# Tuning a helical minibinder against a Chlamydiota NlpC/P60 protein

The target is an NlpC/P60 domain-containing protein from Chlamydiota, possibly just one domain of it. The site consists of short helical segments and a loop rich in proline and hydrophobic residues, with charged side chains along one edge.

Target sequence: MSTIVYAPVPVLNTPGFASCFGGEDGRSIPLDEQGLMRGLETILLPGSSLILKQKISEHIWRIETPSYSGEKLYIDKRLINEKPSIEQPSKLTSQKICETLKELKGTPYLWGGNWPLGIDEMLNLYPPAFAVNFFSLSPKIQNAWLLKGVDCSGLLYYATNGHTPRNTSDLVNYGKTVSLKKEIVQIIEPLDLIVWKGHVIIVIDKETCIESTMENGVHLRSLSERVKEVLKTRKPVNENPSDDSFVIRRWHAKF

Starting binder, 63 residues: DEIRRVFEEFIQNLRRLVKFYTALLKQSRGRSPEDKRIIPRSFVEDLAEIIRQFIQQLRQALQ

Here is the predicted structure of the unmutated complex.
Amino acid sequence: MSTIVYAPVPVLNTPGFASCFGGEDGRSIPLDEQGLMRGLETILLPGSSLILKQKISEHIWRIETPSYSGEKLYIDKRLINEKPSIEQPSKLTSQKICETLKELKGTPYLWGGNWPLGIDEMLNLYPPAFAVNFFSLSPKIQNAWLLKGVDCSGLLYYATNGHTPRNTSDLVNYGKTVSLKKEIVQIIEPLDLIVWKGHVIIVIDKETCIESTMENGVHLRSLSERVKEVLKTRKPVNENPSDDSFVIRRWHAKF
Amino acid sequence: DEIRRVFEEFIQNLRRLVKFYTALLKQSRGRSPEDKRIIPRSFVEDLAEIIRQFIQQLRQALQ
Repeated sequence: MSTIVYAPVPVLNTPGFASCFGGEDGRSIPLDEQGLMRGLETILLPGSSLILKQKISEHIWRIETPSYSGEKLYIDKRLINEKPSIEQPSKLTSQKICETLKELKGTPYLWGGNWPLGIDEMLNLYPPAFAVNFFSLSPKIQNAWLLKGVDCSGLLYYATNGHTPRNTSDLVNYGKTVSLKKEIVQIIEPLDLIVWKGHVIIVIDKETCIESTMENGVHLRSLSERVKEVLKTRKPVNENPSDDSFVIRRWHAKF
Repeated sequence: DEIRRVFEEFIQNLRRLVKFYTALLKQSRGRSPEDKRIIPRSFVEDLAEIIRQFIQQLRQALQ
């Protein structure tokens, strides 16, 4: 059954939503040794379509979607019945995308996240145990429970209203190569991507870039300083970056 | 900018608080009177924490 979502819909790689949001004690989130909840794959943006493939339990369905590749994608169907909040996307321009990115400064990091302010309904659908004071739980637990935050590529995905690939594994091939005939800072343009599998840094202007990291969330950096840091451990290449390289991608000419 | 974001987060948390406790009251029709008395206490405690977080974030934004 095909449908369109009108609100953000989290997509997990596990059907165990109740185990993720509240845990066994009704007050926890299962986090790995890096402090990350790895169950979130992506969040379907309003206007996305999906196909309901298999009912797993009363509310949990396995799905397929044009927006994200995978065989183990699960949603809570109650979230697709949310009251519509249909906004037609405004025409995206490079200037508007940069403005949106800068407005997101201070957004926490969330693995799989691409809806910065989170999804309020998560607290209602997966409430803590009775008498638990949710807002007294750690910020990390609250953010993960509400799916508040963005990962490195989810930042860009949100800011472009889904017009860029969701994961860095595809971003490294997106757009065209920036020629490295001169120093990187001299040839780079706003919205160029400094990217490798596992991370992306988004250029804002000749002096500034923005990224979402596990340690600092969404934050601005000096472009020249950040490029120097990357160059300490990685070589620029034109395509197919390896463990010790990166690419610069220019994708925004059409905006 | 940073101050505006601190206020926006505060307002959002208040909205979440109200929505959550409204739903909790509706779902608690079958609970004992003693359990039902816990709900307003819990609301006040969560509200106090939201206010504490707001004040802390505002102080950081103003330094």

Every structure here is computed, and every effect on binding is a judgment from a model's assessment of the interface, not a measurement.

Initially, the binder's first helix runs past target Asp120, Leu123 and Pro127, while its second lies along target Phe130, Asn133 and Phe135. Each step modifies the incumbent, meaning the best design so far.

## Step 1: F20L/D46N

F20L/D46N is expected to enhance affinity and becomes the incumbent. On the first helix, binder Leu20 keeps the phenylalanine's contact with target Pro128 but gives up Leu123 and Pro127, which binder Arg16 and Ala23 pick up. On the second, Asn46 shifts a hydrogen bond from the backbone of target Phe135 to that of Phe134. The smaller leucine may let its neighbors settle closer, though either swap could be responsible.

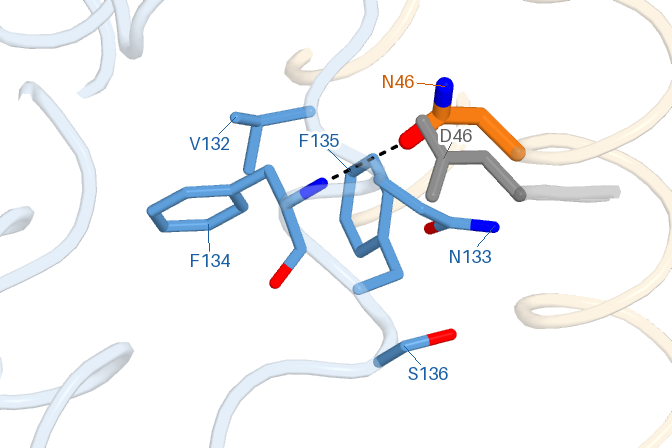
D46N, with the old side chain in gray, the new one in orange, and target Asn133, Phe134 and Phe135 in blue. Dashes in these pictures mark polar contacts in a single prediction; the discussion ignores those that don't recur across predictions.

## Step 2: R5K/E49G

Computed binding holds about level with R5K/E49G, so the incumbent stays. Binder Lys5 hydrogen-bonds to the backbone of target Glu103 and Lys105, which the arginine only grazes. Gly49 gives up most of the glutamate's contact with target Phe135 and Ser136. These changes may cancel, or both may matter little.

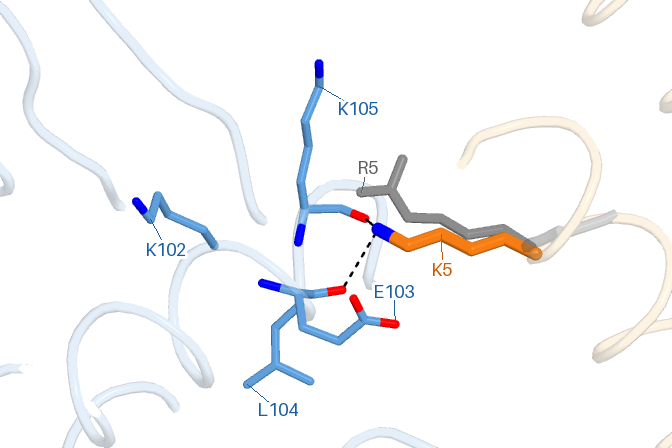
R5K beside target Lys102, Glu103 and Lys105.

## Step 3: Q27Y/E45Y

The Q27Y/E45Y variant is predicted to bind more weakly and is dropped. Binder Tyr27 still meets target Pro127, but loses the glutamine's contact with Phe130 and its hydrogen bond to the Pro128 backbone. Binder Tyr45 rests against target Asn133 in place of a backbone hydrogen bond. Bulky rings may fit this loop poorly.

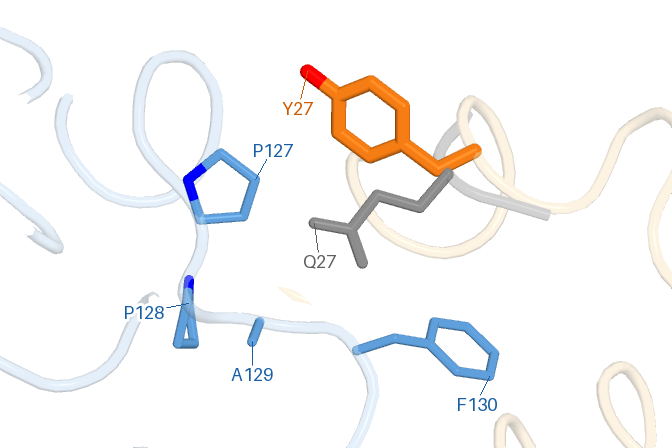
Q27Y with target Pro127, Pro128 and Phe130.

## Step 4: R16M/A23L

Computed binding falls sharply with R16M/A23L, and neither swap is kept. Binder Met16 preserves the arginine's packing, but loses its salt bridge to target Asp120 and its hydrogen bond to the Leu117 backbone. Covering a carboxylate without a countercharge is plausibly costly. Binder Leu23 touches target Pro127 as alanine does, though its bulk could also contribute.

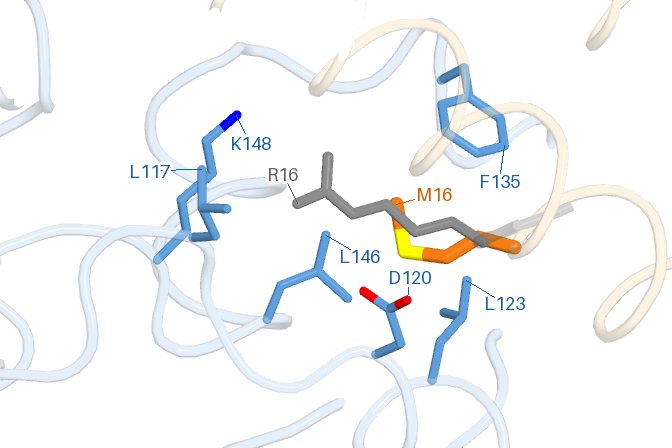
R16M among target Leu117, Asp120, Leu123 and Leu146.

## Step 5: R15T/E49Y

R15T/E49Y is expected to reduce affinity greatly and is discarded. Binder position 15 only skims target Asp120 either way. Tyr49 adds target Asn133 to the glutamate's contacts with Phe135 and Ser136, while binder Gln53 loses its hydrogen bond to the Phe135 backbone. The ring may disturb this patch, but the contacts hardly explain so large a drop.

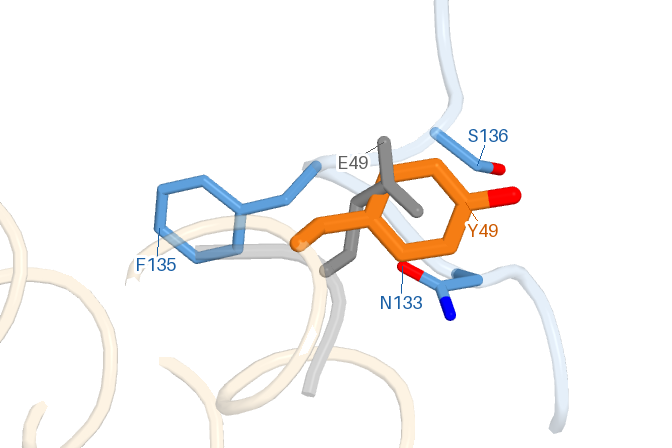
E49Y near target Asn133, Phe135 and Ser136.

## Step 6: R31M/I50L

Much weaker binding is predicted for R31M/I50L, so the incumbent stands. Met31, in the binder's loop, still touches target Phe130, and binder Leu50 still touches target Phe135. Farther off, binder Arg16 loses target Leu123 and Phe135, and binder Lys19 loses target Asp120. Even a modest change of shape may alter how the helices sit.

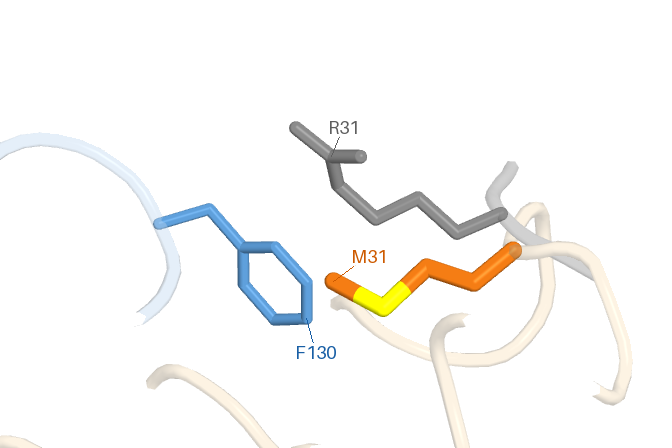
R31M next to target Phe130.

## Step 7: K26Y/Q27M

With K26Y/Q27M, computed binding goes down and the pair is set aside. Binder Lys26 hydrogen-bonds to target Asn124, whereas tyrosine finds no lasting partner. Binder Met27 stays against target Pro127 and Phe130 but cannot donate a hydrogen bond to the Pro128 backbone. Losing these polar links together may account for the decline.

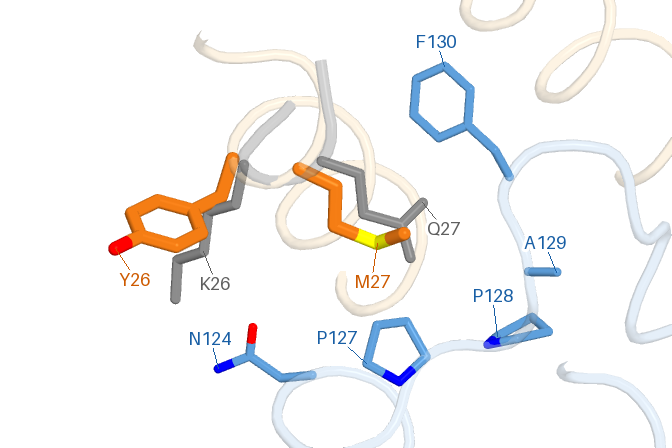
K26Y and Q27M with target Asn124, Pro127, Pro128 and Phe130.

## Step 8: E9H/K19I

The E9H/K19I variant is predicted to bind more tightly, and both swaps carry forward. Binder His9 gives up a salt bridge to target Lys148, and Ile19 gives up one to target Glu121. In return, the isoleucine lies against target Leu123 and Asn124 as well as Asp120. Exposed salt bridges often contribute little in water, so a snug nonpolar fit on this target helix may be worth more, although neither swap is tested alone.

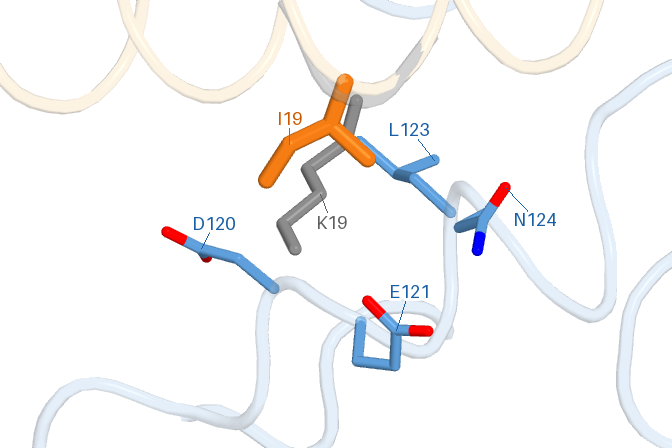
K19I beside target Asp120, Glu121, Leu123 and Asn124.

## Step 9: E49D/I50Q

E49D/I50Q brings a large drop in computed binding and is rejected. In the incumbent, binder Glu49 and Ile50 both lean on target Phe135. The shorter Asp49 makes no consistent contact, polar Gln50 only brushes the ring, and binder Asn13 loses it too. The likely cost is stripping cover from a hydrophobic side chain.

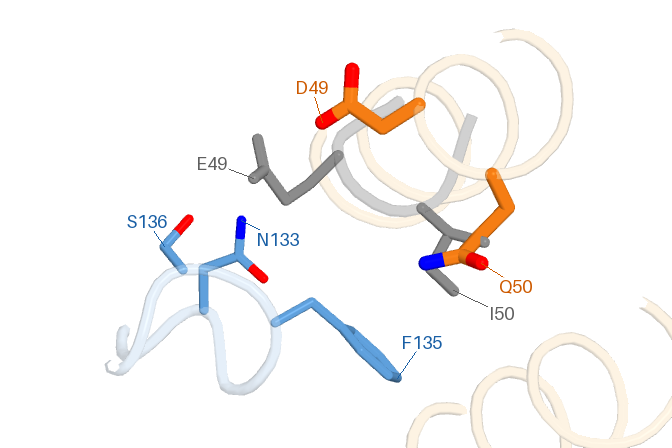
E49D and I50Q near target Asn133, Phe135 and Ser136.

## Step 10: L24I/N46D

Predicted affinity is essentially unchanged by L24I/N46D, which is not adopted. Binder Ile24 loses the leucine's contact with target Phe130. Asp46 remains against target Asn133 and Phe135, hydrogen-bonding to Asn133 instead of the Phe134 backbone. Either small polar residue seems workable here, unless opposing effects are hidden in the pair.

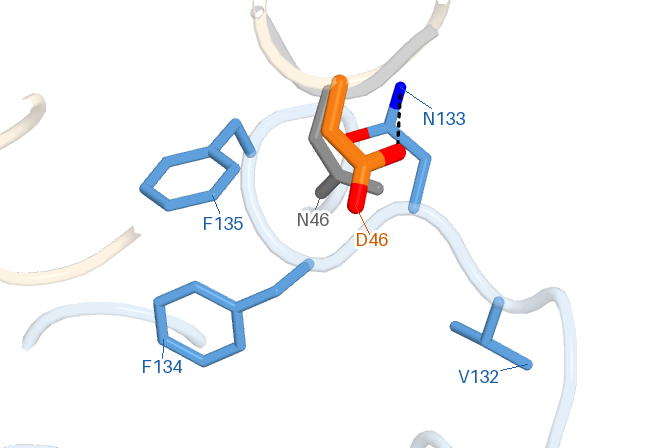
N46D with target Asn133, Phe134 and Phe135.

## Step 11: A23Y/N46K

A23Y/N46K is expected to reduce affinity severely and goes no further. The binder cannot be placed reliably on the target, so there are no new contacts to interpret. In the incumbent, binder Ala23 sits against target Asn124 and Pro127, and Asn46 against target Asn133 and Phe135. Much larger side chains may simply not fit.

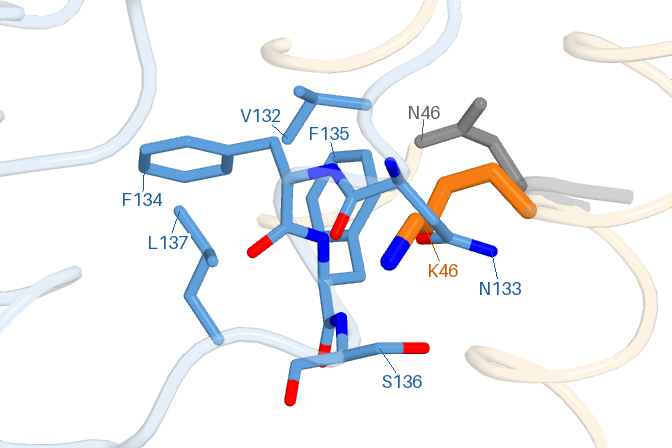
N46K, with the variant laid onto the incumbent's pose, beside target Asn133, Phe134 and Phe135.

## Step 12: S42V/N46D

Computed binding goes up with S42V/N46D, making it the incumbent. Where binder Ser42 hardly reaches target Phe130, valine rests on Ala131 and makes a backbone hydrogen bond with Asn133. Binder Asp46 again hydrogen-bonds to target Asn133, and binder Leu20 gains target Leu123, Phe134 and Phe135. Since N46D also appears in the neutral step 10, valine's nonpolar contact is a tempting explanation, but the swaps may work together.

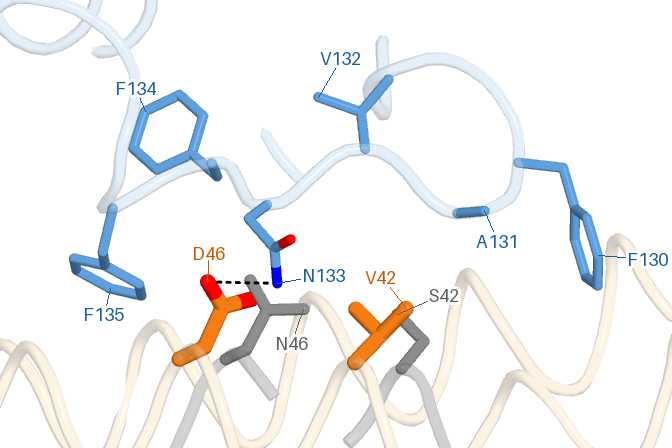
S42V and N46D along target Phe130, Ala131, Asn133 and Phe135.

## Step 13: L24E/E45G

The L24E/E45G variant is predicted to bind about as well as the incumbent, which stays. Binder Glu24 keeps the leucine's contact with target Phe130 and adds a hydrogen bond to the Ala131 backbone. Gly45 loses a hydrogen bond to target Asn133, while binder Asp46 gains bonds to the target backbone at Phe134 and Phe135. Gains and losses may balance.

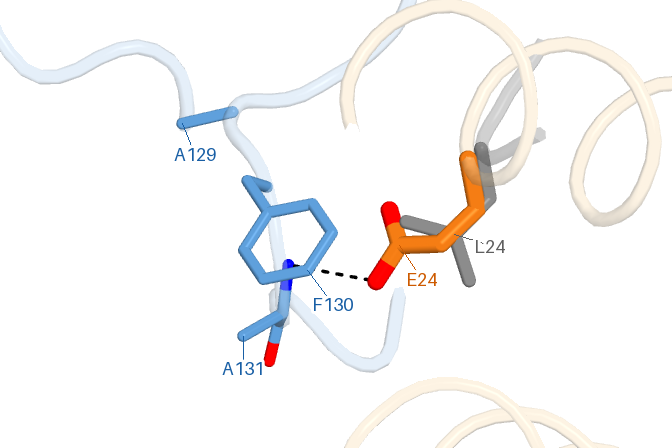
L24E beside target Ala129, Phe130 and Ala131.

## Step 14: R31Q/E45P

A steep loss of affinity is predicted for R31Q/E45P, so it is dropped. Binder Gln31 lets go of target Phe130, as does binder Leu24, and binder Gln27 loses its bond to the target Pro128 backbone. Pro45 has a backbone hydrogen bond with target Asn133, but proline tends to distort helices. Either swap could loosen the grip on the target loop.

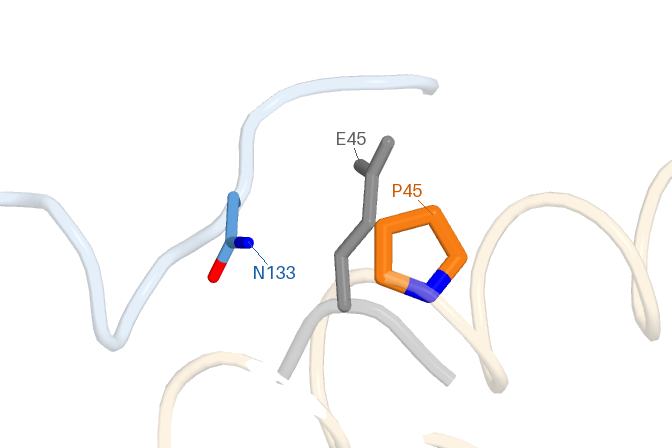
E45P next to target Asn133.

## Step 15: Q27M/D46N

Q27M/D46N is expected to reduce affinity and is not kept. Binder Met27 touches target Pro127 and Phe130 but again lacks the bond to Pro128. Asn46 redirects its hydrogen bond from target Asn133 to the Phe134 backbone, and binder Val42 loses its own bond with Asn133. D46N is part of the improvement in step 1, so its effect may depend on context, or methionine may carry the cost.

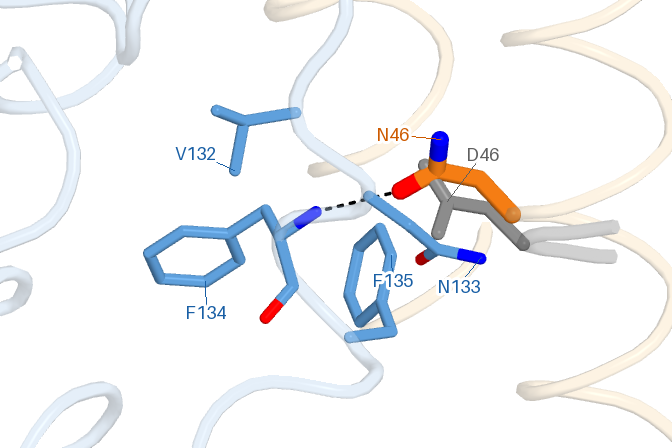
D46N among target Val132, Asn133, Phe134 and Phe135.

## Step 16: R16K/D35E

Computed binding scarcely moves with R16K/D35E, leaving the incumbent in place. Binder Lys16 loses the hydrogen bond to the target Leu117 backbone, yet retains the Asp120 salt bridge and the contacts with Leu123 and Leu146. Binder Glu35 touches target Phe130 more lightly than aspartate does. Compared with step 4, this suggests that positive charge matters more at position 16 than arginine itself.

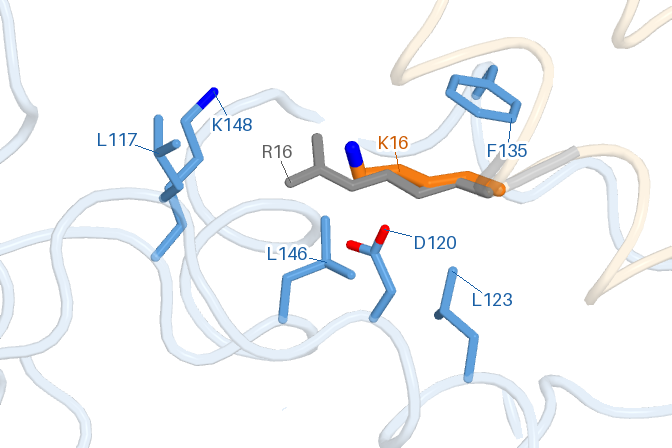
R16K with target Leu117, Asp120, Leu123 and Leu146.

## Step 17: R4V/Q27L

R4V/Q27L leaves expected affinity about the same and is not carried forward. Binder Val4 forfeits a salt bridge to target Glu103. Leu27 loses the hydrogen bond to target Pro128 but touches Pro127 as well as Phe130. That bond therefore looks dispensable when a suitably shaped nonpolar side chain takes over.

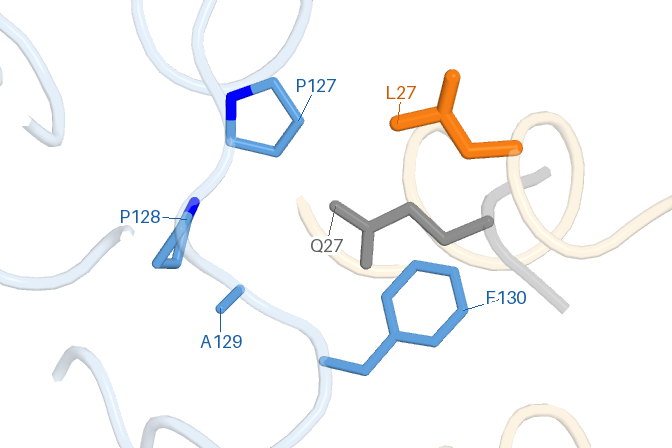
Q27L near target Pro127, Pro128 and Phe130.

## Step 18: R16Y/Q27H

The R16Y/Q27H variant is predicted to bind more weakly and is discarded. Binder Tyr16 keeps the packing but loses the links to target Asp120's charge and Leu117's backbone. His27 trades target Pro128 and Phe130 for Pro127. Binder Gln12 and Arg15 now make polar contacts with target Asp120, perhaps cushioning the loss of arginine.

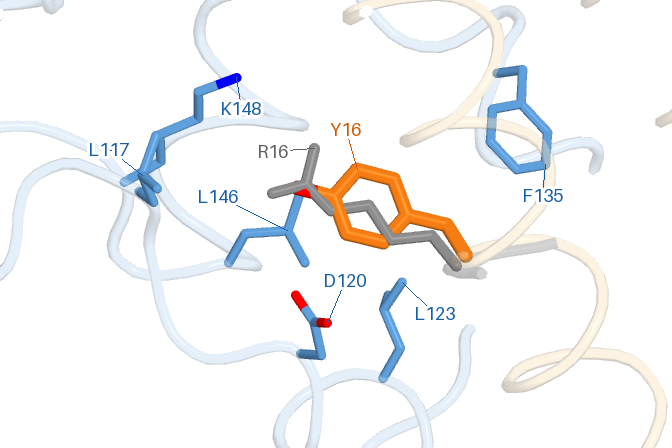
R16Y among target Leu117, Asp120, Leu123 and Phe135.

## The resulting design

The best design comes from step 12 and is predicted to bind far more tightly than the start. It carries E9H/K19I/F20L/S42V, with position 46 back at its original aspartate.

Final sequence: DEIRRVFEHFIQNLRRLVILYTALLKQSRGRSPEDKRIIPRVFVEDLAEIIRQFIQQLRQALQ

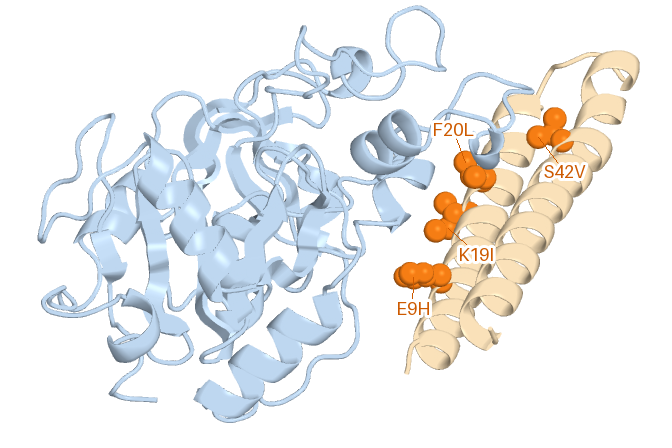
The final complex, with the target in pale blue, the binder in pale orange and side chains that differ from the start as orange spheres.

## What this target wants from a binder

The predictions favor aliphatic side chains at the center of the interface: binder Ile19 against target Leu123 and Asn124, Leu20 among target Leu123, Pro128, Phe134 and Phe135, and Val42 on target Ala131. They also favor keeping target Phe130 and Phe135 covered, notably by binder Arg31 and Ile50. Every pair that replaces either fares much worse, though paired swaps leave individual roles as inferences.

Among polar contacts, the predictions favor arginine or lysine at binder position 16, facing target Asp120, and aspartate or perhaps asparagine at 46, beside target Asn133. Glutamine suits binder position 27, with leucine tolerated. The salt bridges from binder positions 4, 9 and 19 appear expendable.

On the binder, they argue against an uncharged residue at 16, bulk at 23, rings or methionine at 27, proline or tyrosine at 45, lysine at 46 and tyrosine at 49. Glycine is tolerated at both 45 and 49, which suggests that avoiding a poor fit there matters more than adding contacts.